Mutating a minibinder against an Sm-like domain protein

The binder covered a patch of an Sm-like domain containing protein made up of an exposed strand edge, the long loop leading into that strand, and a neighbouring helix. It was an 81-residue minibinder with helices and strands of its own.

Target sequence: MATNLKLIRLISGEELMSEVTAETDTVISIKNPVRVVLMPNKVDPKTPTVGFAPWVEFSEEKDFTIHKAHVIVTMKPVQEFINQYNSMFGGIVSVPTTKLIIPGM

Starting binder sequence: SPVRLTRDLMERFYRDLARRYGATALFDPEEGPRLILDRDGQRASFLFISRPPRLVLAVGPNFPAIVDLFFDELERFAERQ

Folding the sequences together gives this model.
Amino acid sequence: MATNLKLIRLISGEELMSEVTAETDTVISIKNPVRVVLMPNKVDPKTPTVGFAPWVEFSEEKDFTIHKAHVIVTMKPVQEFINQYNSMFGGIVSVPTTKLIIPGM
Amino acid sequence: SPVRLTRDLMERFYRDLARRYGATALFDPEEGPRLILDRDGQRASFLFISRPPRLVLAVGPNFPAIVDLFFDELERFAERQ
């Protein structure tokens, strides 16, 4: 399970969610960053949709260091974001060791 | 008439998808219904929260395709309700 999860808004306009592994006066070191994106809901426009996707898709590297000059703000994520982030990287979501048994079947 | 996504609709939807595609559906009373697709070591998680209603999707590198499929399936399911 990832610890010290933060939302990070960059000067590019991107919002990331990532584990923060180290921080100095000039840099912030992160692990497993995802982009946080708002998406339209074509089925019910009144139900907002938020998506998490890997920030870096074309490298096997998981750790990055960002110069703080490019960071606008860091923030604490809400719990549902933490739960969803951990579902991608931490394996926290418990599932049966077999395929799902639908209740009443 | 417009569709409103509710916990009951999403639970029925996730049960249907779990049966048809072998996905995992979880129904935590406090968190809300969650559908999990796990393929080739990549996992997608589709969480519906009812108050206020919102979807939080955690998806892998096939993000556009998985999201398109999810909403296409949801649209078809909702039309049949």
């Amino acid at each position: 399970m990832a610890t010290n999860l933060k939302l990070i808004r960059l000067i590019s306009g991107e919002e990331l969610m990532s584990e923060v592994t180290a921080e100095t006066d000039t840099v912030i070191s992160i692990k497993n960053p995802v982009r946080v994106v708002l998406m339209p809901n074509k089925v019910d426009p009144k139900t907002p949709t938020v998506g998490f996707a890997p920030w870096v898709e074309f490298s096997e590297e998981k750790d990055f260091t960002i110069h703080k000059a490019h960071v606008i703000v860091t923030m604490k994520p809400v719990q549902e974001f933490i739960n969803q982030y951990n579902s991608m990287f931490g394996g926290i979501v418990s599932v049966p060791t077999t395929k799902l048994i639908i209740p009443g079947m | 008439s417009p569709v409103r996504l509710t916990r009951d609709l999403m639970e029925r939807f996730y049960r249907d998808l779990a049966r048809r595609y072998g996905a995992t559906a979880l129904f935590d009373p406090e968190e809300g219904p969650r559908l999990i697709l796990d393929r080739d070591g990549q996992r997608a998680s589709f969480l519906f929260i009812s108050r206020p209603p919102r979807l939080v999707l955690a998806v892998g590198p096939n993000f556009p395709a998985i999201v398109d499929l999810f909403f296409d399936e949801l649209e078809r399911f909702a039309e049949r309700q």

No experiments were involved: every structure and outcome here was computed. In the starting model, the binder's fourth strand paired with the target strand around V50 and F52. Its N-terminal loop and second helix met the target loop from M39 to P48, and its sheet lay against the target helix around E80 and Q84. Each mutant was built on the best design so far, the running best, and compared with it.

The first mutant was L5N, in the binder's N-terminal loop, where leucine packed against target D44 and T47 and hydrogen-bonded to D44 through the backbone. Checked in silico, it looked like a major downgrade. No reliable bound arrangement emerged. Asparagine is similar in size but polar, which suggested that this spot depended on nonpolar packing.

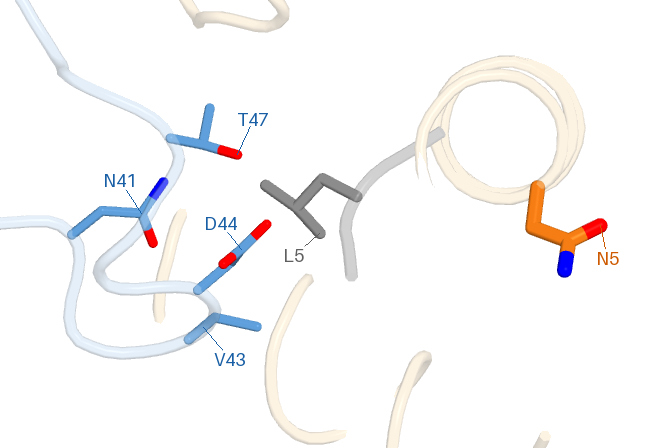
L5N on the earlier design's pose beside target V43, D44 and T47, with the old side chain gray, the new one orange and target residues blue. The close-ups each come from a single predicted structure, whose polar contacts are dashed; the text goes by what most predictions agree on, which may be fewer bonds.

R54K altered a fourth-strand arginine that packed on target P48 and formed a salt bridge with E80. With lysine in place, predicted binding stayed about level. The lysine rested on target V50 instead, so this particular salt bridge seemed dispensable, at least with another long, positive side chain. Arginine was kept.

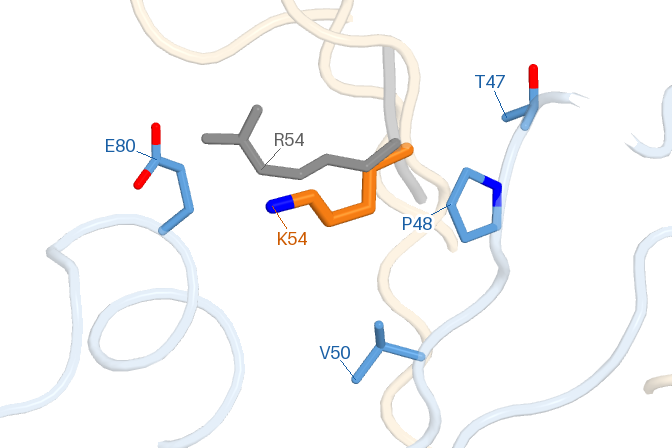
R54K with target P48, V50 and E80.

F71D replaced a ring on the binder's second helix that lay against target N41, K42 and T49. After this mutation, the binder was predicted to hold on more loosely than the running best. Aspartate only grazed K42. A negative charge near lysine might seem attractive, but it apparently could not make up for the ring's broad packing surface.

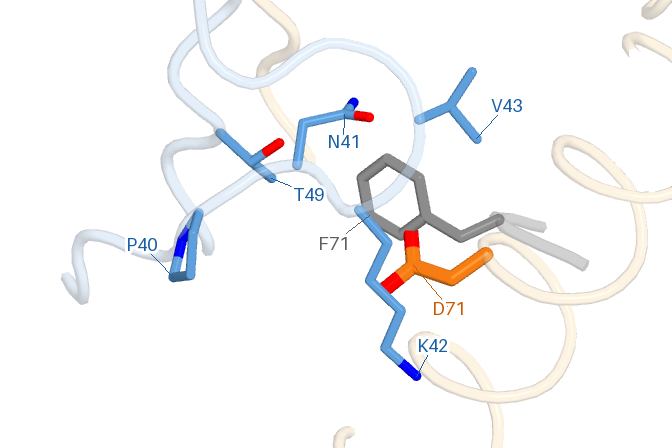
F71D with target N41, K42 and T49.

The next mutant combined P2H and V56L. Binder P2, in the N-terminal loop, had no lasting target contact, while V56, on the fourth strand, packed against target F52, F81 and Q84. Owing to the pair, the modelled complex strengthened, and this became the running best. H2 made no consistent contact either. L56 touched target V50, E80, F81 and Q84 and kept the backbone hydrogen bond to Q84. The longer side chain plausibly filled the space between target strand and helix better, although neither mutation was tested alone.

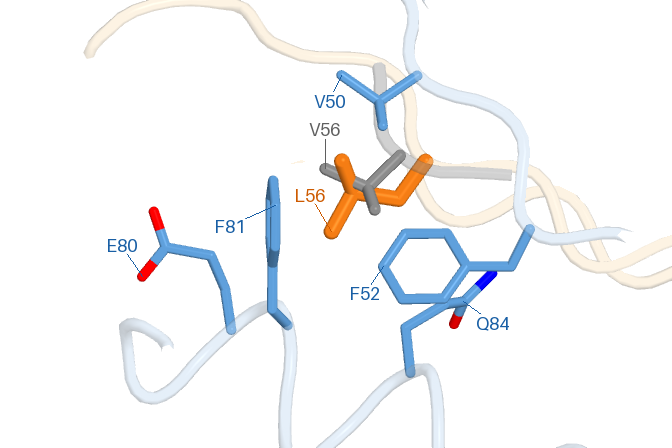
V56L among target V50, F52, E80, F81 and Q84.

F27Q and L57K came together. Binder F27, on the first strand, had no regular target partner. L57, on the fourth, packed against target M39 and T49 while its backbone paired with V50 and F52. In predicted binding, the mutant was far inferior to the running best, and it could not be placed on the target with confidence. Burying a charge beside the paired strands was probably costly, but losing F27 might also have harmed the binder's fold.

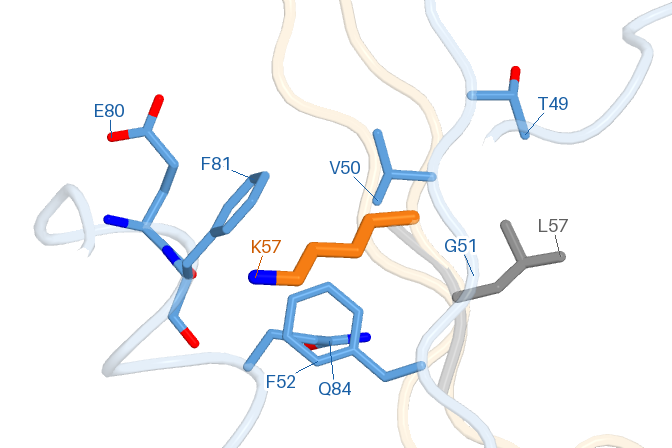
L57K on the earlier pose, near target T49, V50 and F52.

L5D and R54I replaced the binder leucine lying on target D44 and T47 and the arginine bridging to E80. In silico, this looked like a severe downgrade, with no trustworthy pose. Aspartate would bring like charge close to D44, and L5N had already suggested that polarity was unwelcome here. The share due to R54I remained unknown.

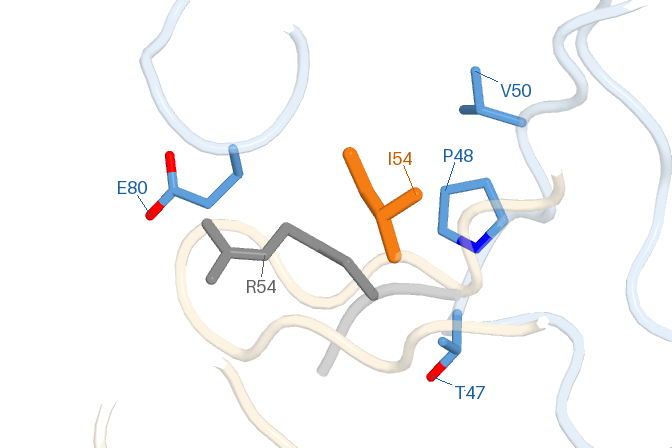
R54I with target P48, V50 and E80.

R15A shortened a first-helix arginine that only brushed target I101, and L57P replaced the leucine whose backbone paired with target V50 and F52. With both in place, predicted binding fell sharply, and the model gave no dependable complex. Proline was the likelier cause, since it lacks the amide hydrogen used in strand pairing and tends to distort strands.

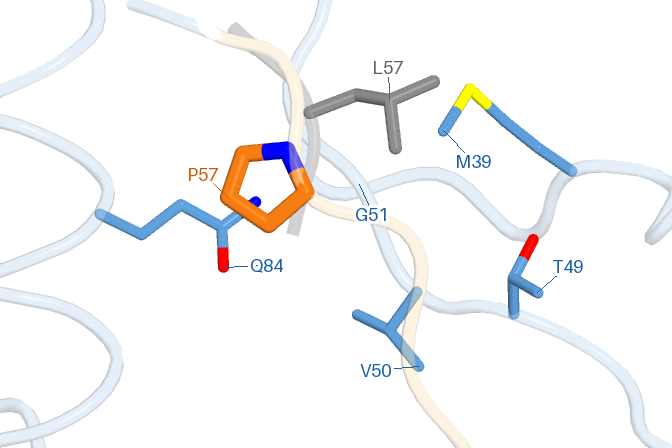
L57P with target M39, T49 and V50.

L56T and L57F changed adjacent fourth-strand leucines, the first lying against target V50, E80, F81 and Q84, the second against M39 and T49. Afterwards, the binder was expected to grip more loosely than the running best. F57 preserved the strand pairing and added packing on target V50 and G51. T56 gained a hydrogen bond to Q84 but lost the leucine's other partners. That lost packing may have outweighed the gains, or the ring may have crowded its neighbours.

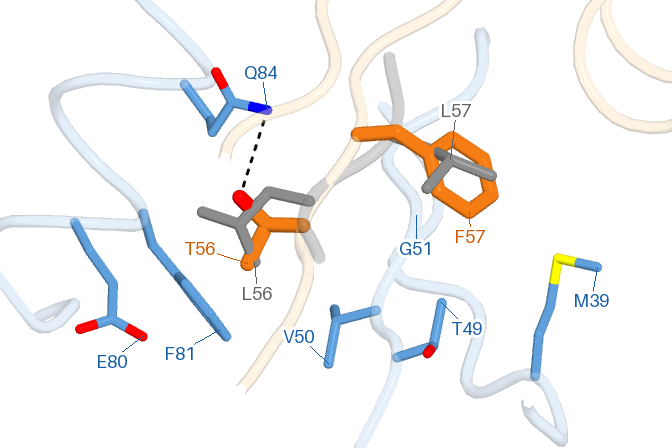
L56T and L57F with target M39, T49, V50, F81 and Q84.

L5V and R15Q altered the binder leucine on target D44 and T47 and the arginine skimming I101. Owing to these mutations, the predicted complex weakened. Valine kept its hold on D44 but no longer reached T47, and glutamine just grazed target P103. Nonpolar character seemed to preserve the pose, with leucine's extra length perhaps improving the fit, though R15Q could have contributed to the decline.

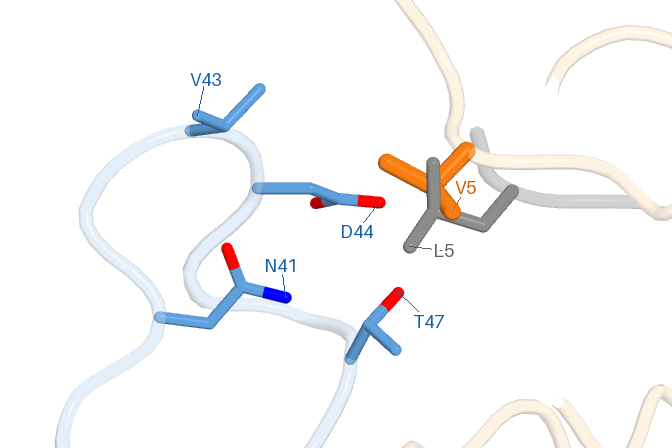
L5V with target D44 and T47.

L74M changed a second-helix leucine that rested on target V43. In terms of modelled binding, the mutant was on par with the running best. Methionine rested on V43 too, as might be expected of another sizeable hydrophobic side chain. The leucine stayed.

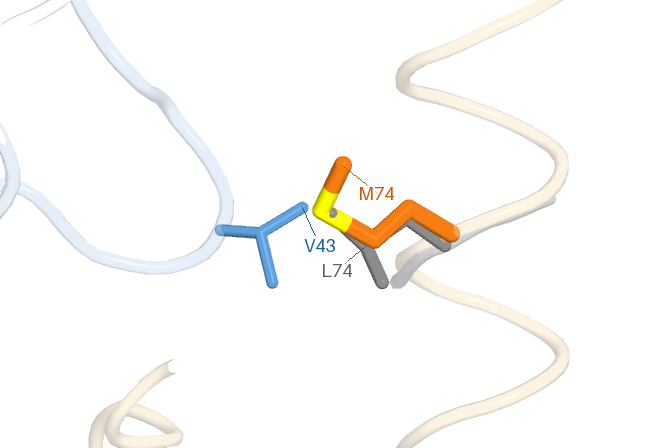
L74M beside target V43.

T24P and F71P put prolines into the binder's first strand and second helix. T24 had no persistent target contact, and F71 now packed on target N41. Checked computationally, the pair looked like a major downgrade, yielding no convincing bound structure. Either proline could have disrupted the binder's backbone hydrogen bonding, so the result said little about the ring itself.

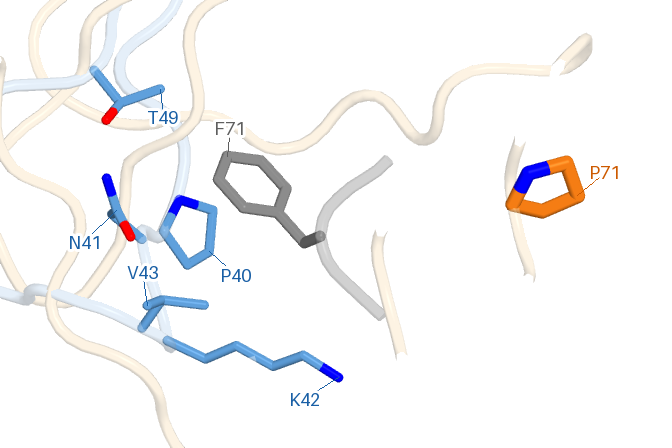
F71P on the earlier pose, near target N41, K42 and T49.

L57I swapped the fourth-strand leucine on target M39 and T49 for its isomer. With isoleucine in place, predicted binding rose, making this the running best. It kept the same packing partners and the backbone pairing with V50 and F52, while binder F63 and V67 lost contact with M39. The contacts therefore did not explain the gain. Isoleucine branches close to the backbone and favors strands, so it may have steadied the pairing.

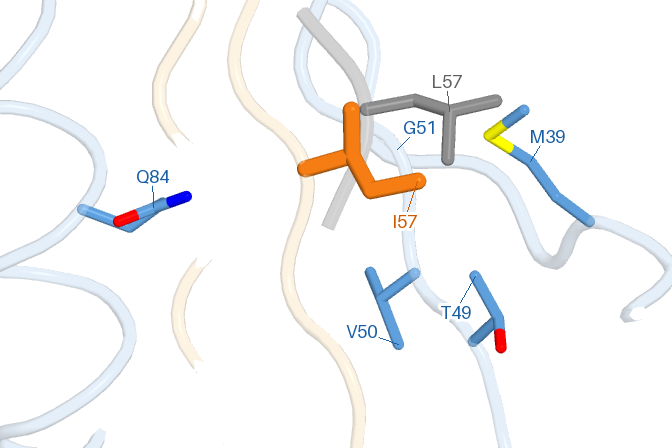
L57I with target M39, T49 and V50.

R20F changed a first-helix arginine with no regular target contact, and I57T replaced the new isoleucine on target M39 and T49. After both, the binder was predicted to hold on far more loosely, and no reliable pose was found. Threonine is also branched but smaller and polar, hinting that position 57 needed hydrophobic bulk as well. An effect of R20F could not be excluded.

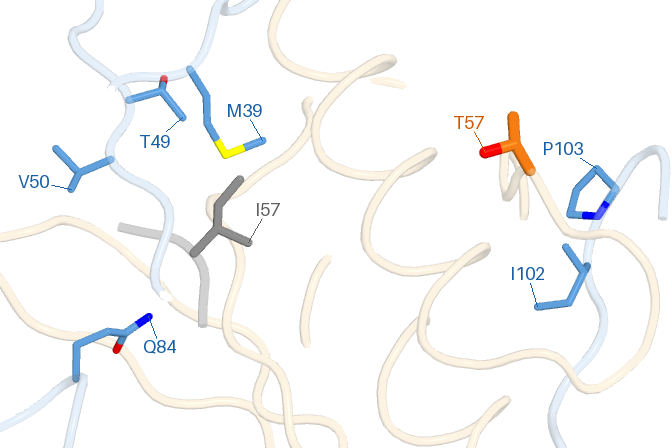
I57T on the earlier pose, near target M39, T49 and V50.

R76K concerned a second-helix arginine that made no lasting contact with the target. The computed complex stayed about as stable as before. Lysine found no partner either, and conserving the charge away from the interface presumably changed little. The mutation was not kept.

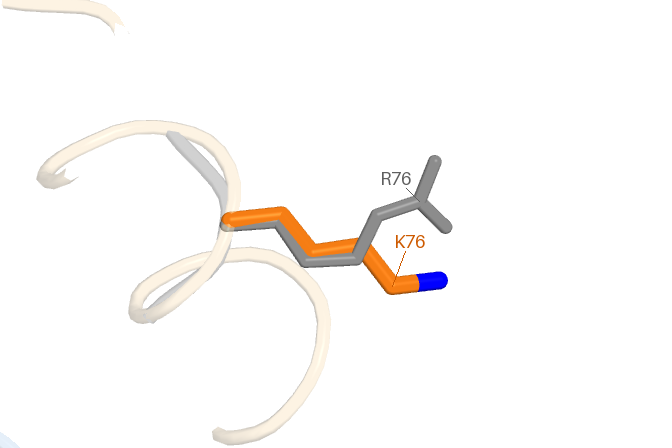
R76K with the old binder laid onto the new pose and no target residue near enough to draw.

E75D shortened the preceding residue, a glutamate that by now only brushed target K42 and V43. In predicted binding, the mutant was roughly level with the running best. Aspartate just skimmed V43, and so marginal a contact probably left little to lose. Glutamate was retained.

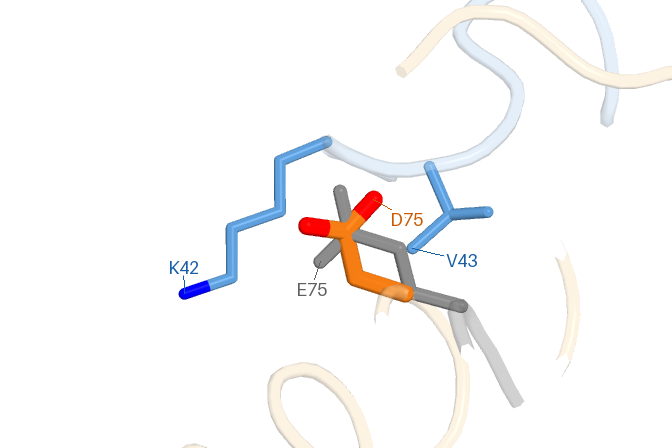
E75D with target K42 and V43.

L74N returned to the binder leucine resting on target V43. In silico, it looked like a steep downgrade, with no credible placement on the target. Since methionine had been tolerated, the position seemed to need a hydrophobic side chain, whether to cover V43 or to support the binder's own helix.

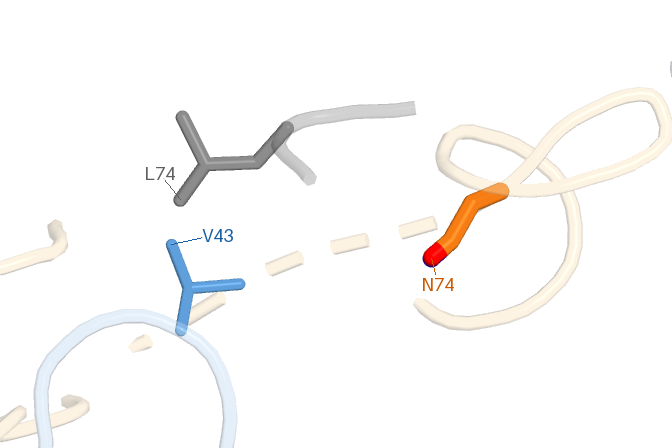
L74N on the earlier pose, beside target V43.

L47F enlarged a third-strand leucine that grazed target Q84, and L56S shrank the one packed against V50, E80, F81 and Q84. With these in place, predicted binding fell a long way. F47 reached target E80, but S56 kept only its contacts with Q84. As with threonine, a small polar residue probably left the space at position 56 underfilled, although both cases involved a second mutation.

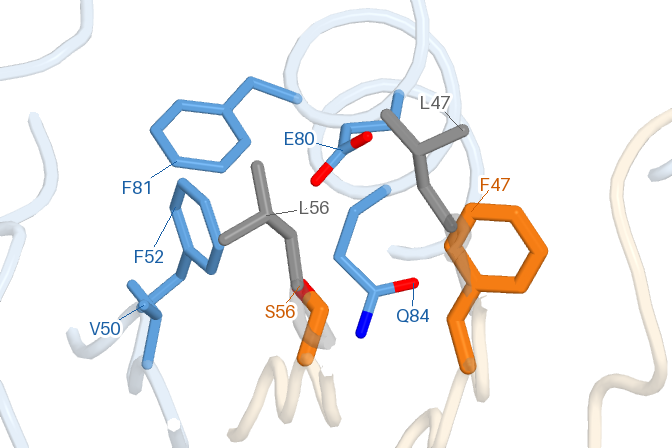
L47F and L56S with target V50, E80, F81 and Q84.

V59A trimmed a fourth-strand valine that packed on target A53 and paired through its backbone with F52. After this mutation, the binder was predicted to hold on more tightly, and it became the running best. Alanine kept the pairing and gave up A53, while binder R43, A58 and F63 gained packing on target M88, F52 and M39, respectively. The smaller side chain may have let the surrounding surfaces settle closer together.

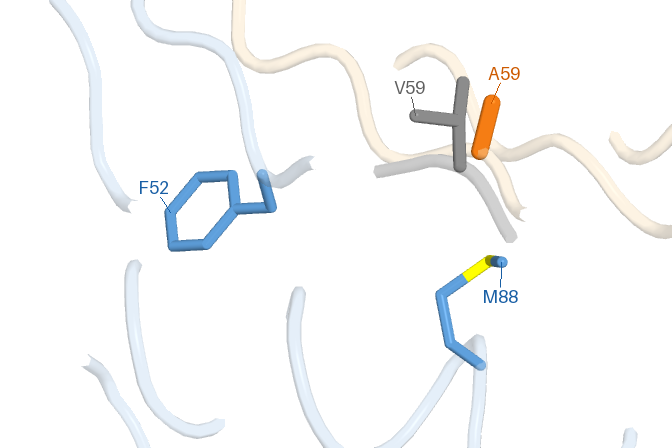
V59A with the old binder laid onto the new pose, near target F52 and M88.

R34I replaced a second-strand arginine that hydrogen-bonded to target Q84 and S87 and packed on S87. Owing to this mutation, the modelled complex weakened greatly. Isoleucine made only glancing contact with Q84, and binder R43 lost its hold on target S87 and M88. This polar part of the target helix apparently called for arginine's reach and hydrogen-bond donors.

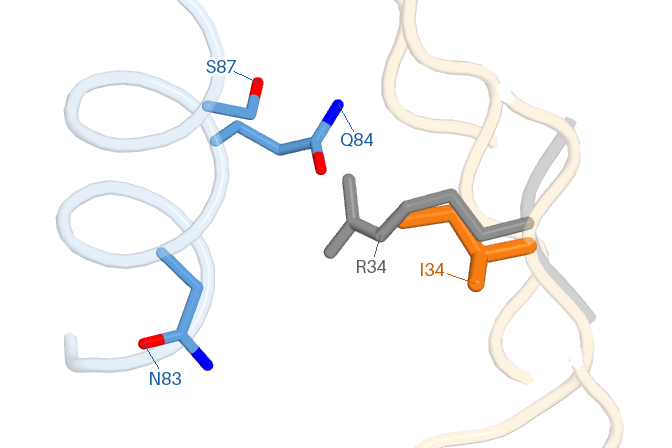
R34I with target N83, Q84 and S87.

The best design overall carried P2H, V56L, L57I and V59A. It was predicted to bind far better than the starting design, with a confidently modelled interface.

Final binder sequence: SHVRLTRDLMERFYRDLARRYGATALFDPEEGPRLILDRDGQRASFLFISRPPRLLIAAGPNFPAIVDLFFDELERFAERQ

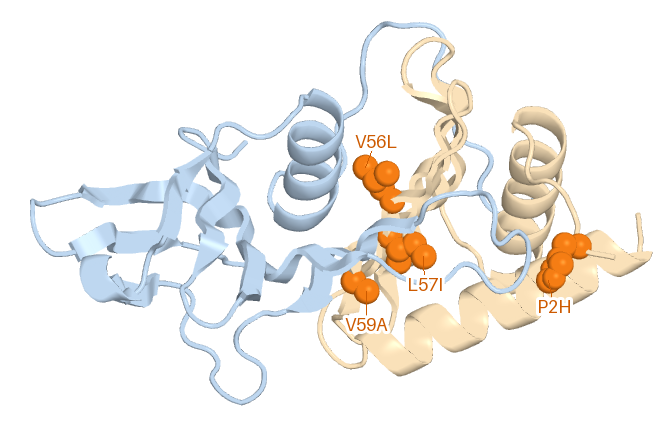
The final complex, with the target pale blue, the binder pale orange and side chains that differ from the start as orange spheres.

For this target, the predictions favored an unbroken binder strand, from position 55 to 59, paired with target P48, V50 and F52. Along it they favored leucine at 56, reaching between the target's strand and helix, isoleucine at 57 against T49, and a small alanine at 59. The target loop was best met with nonpolar side chains: leucine at binder position 5 against D44 and T47, phenylalanine at 71 against N41 and K42, and leucine or methionine at 74 against V43. The polar face of the target helix favored arginine at binder position 34, hydrogen-bonding to Q84 and S87.

Conservative swaps at binder positions 54, 75 and 76 made little predicted difference. The changes to avoid were polar or charged residues at 5, 71 and 74, and trading R34 for a shorter hydrophobic side chain. On the less direct evidence of double mutants, the predictions also disfavored small polar residues at 56, polar or charged ones at 57, and prolines within the binder's strands and helices.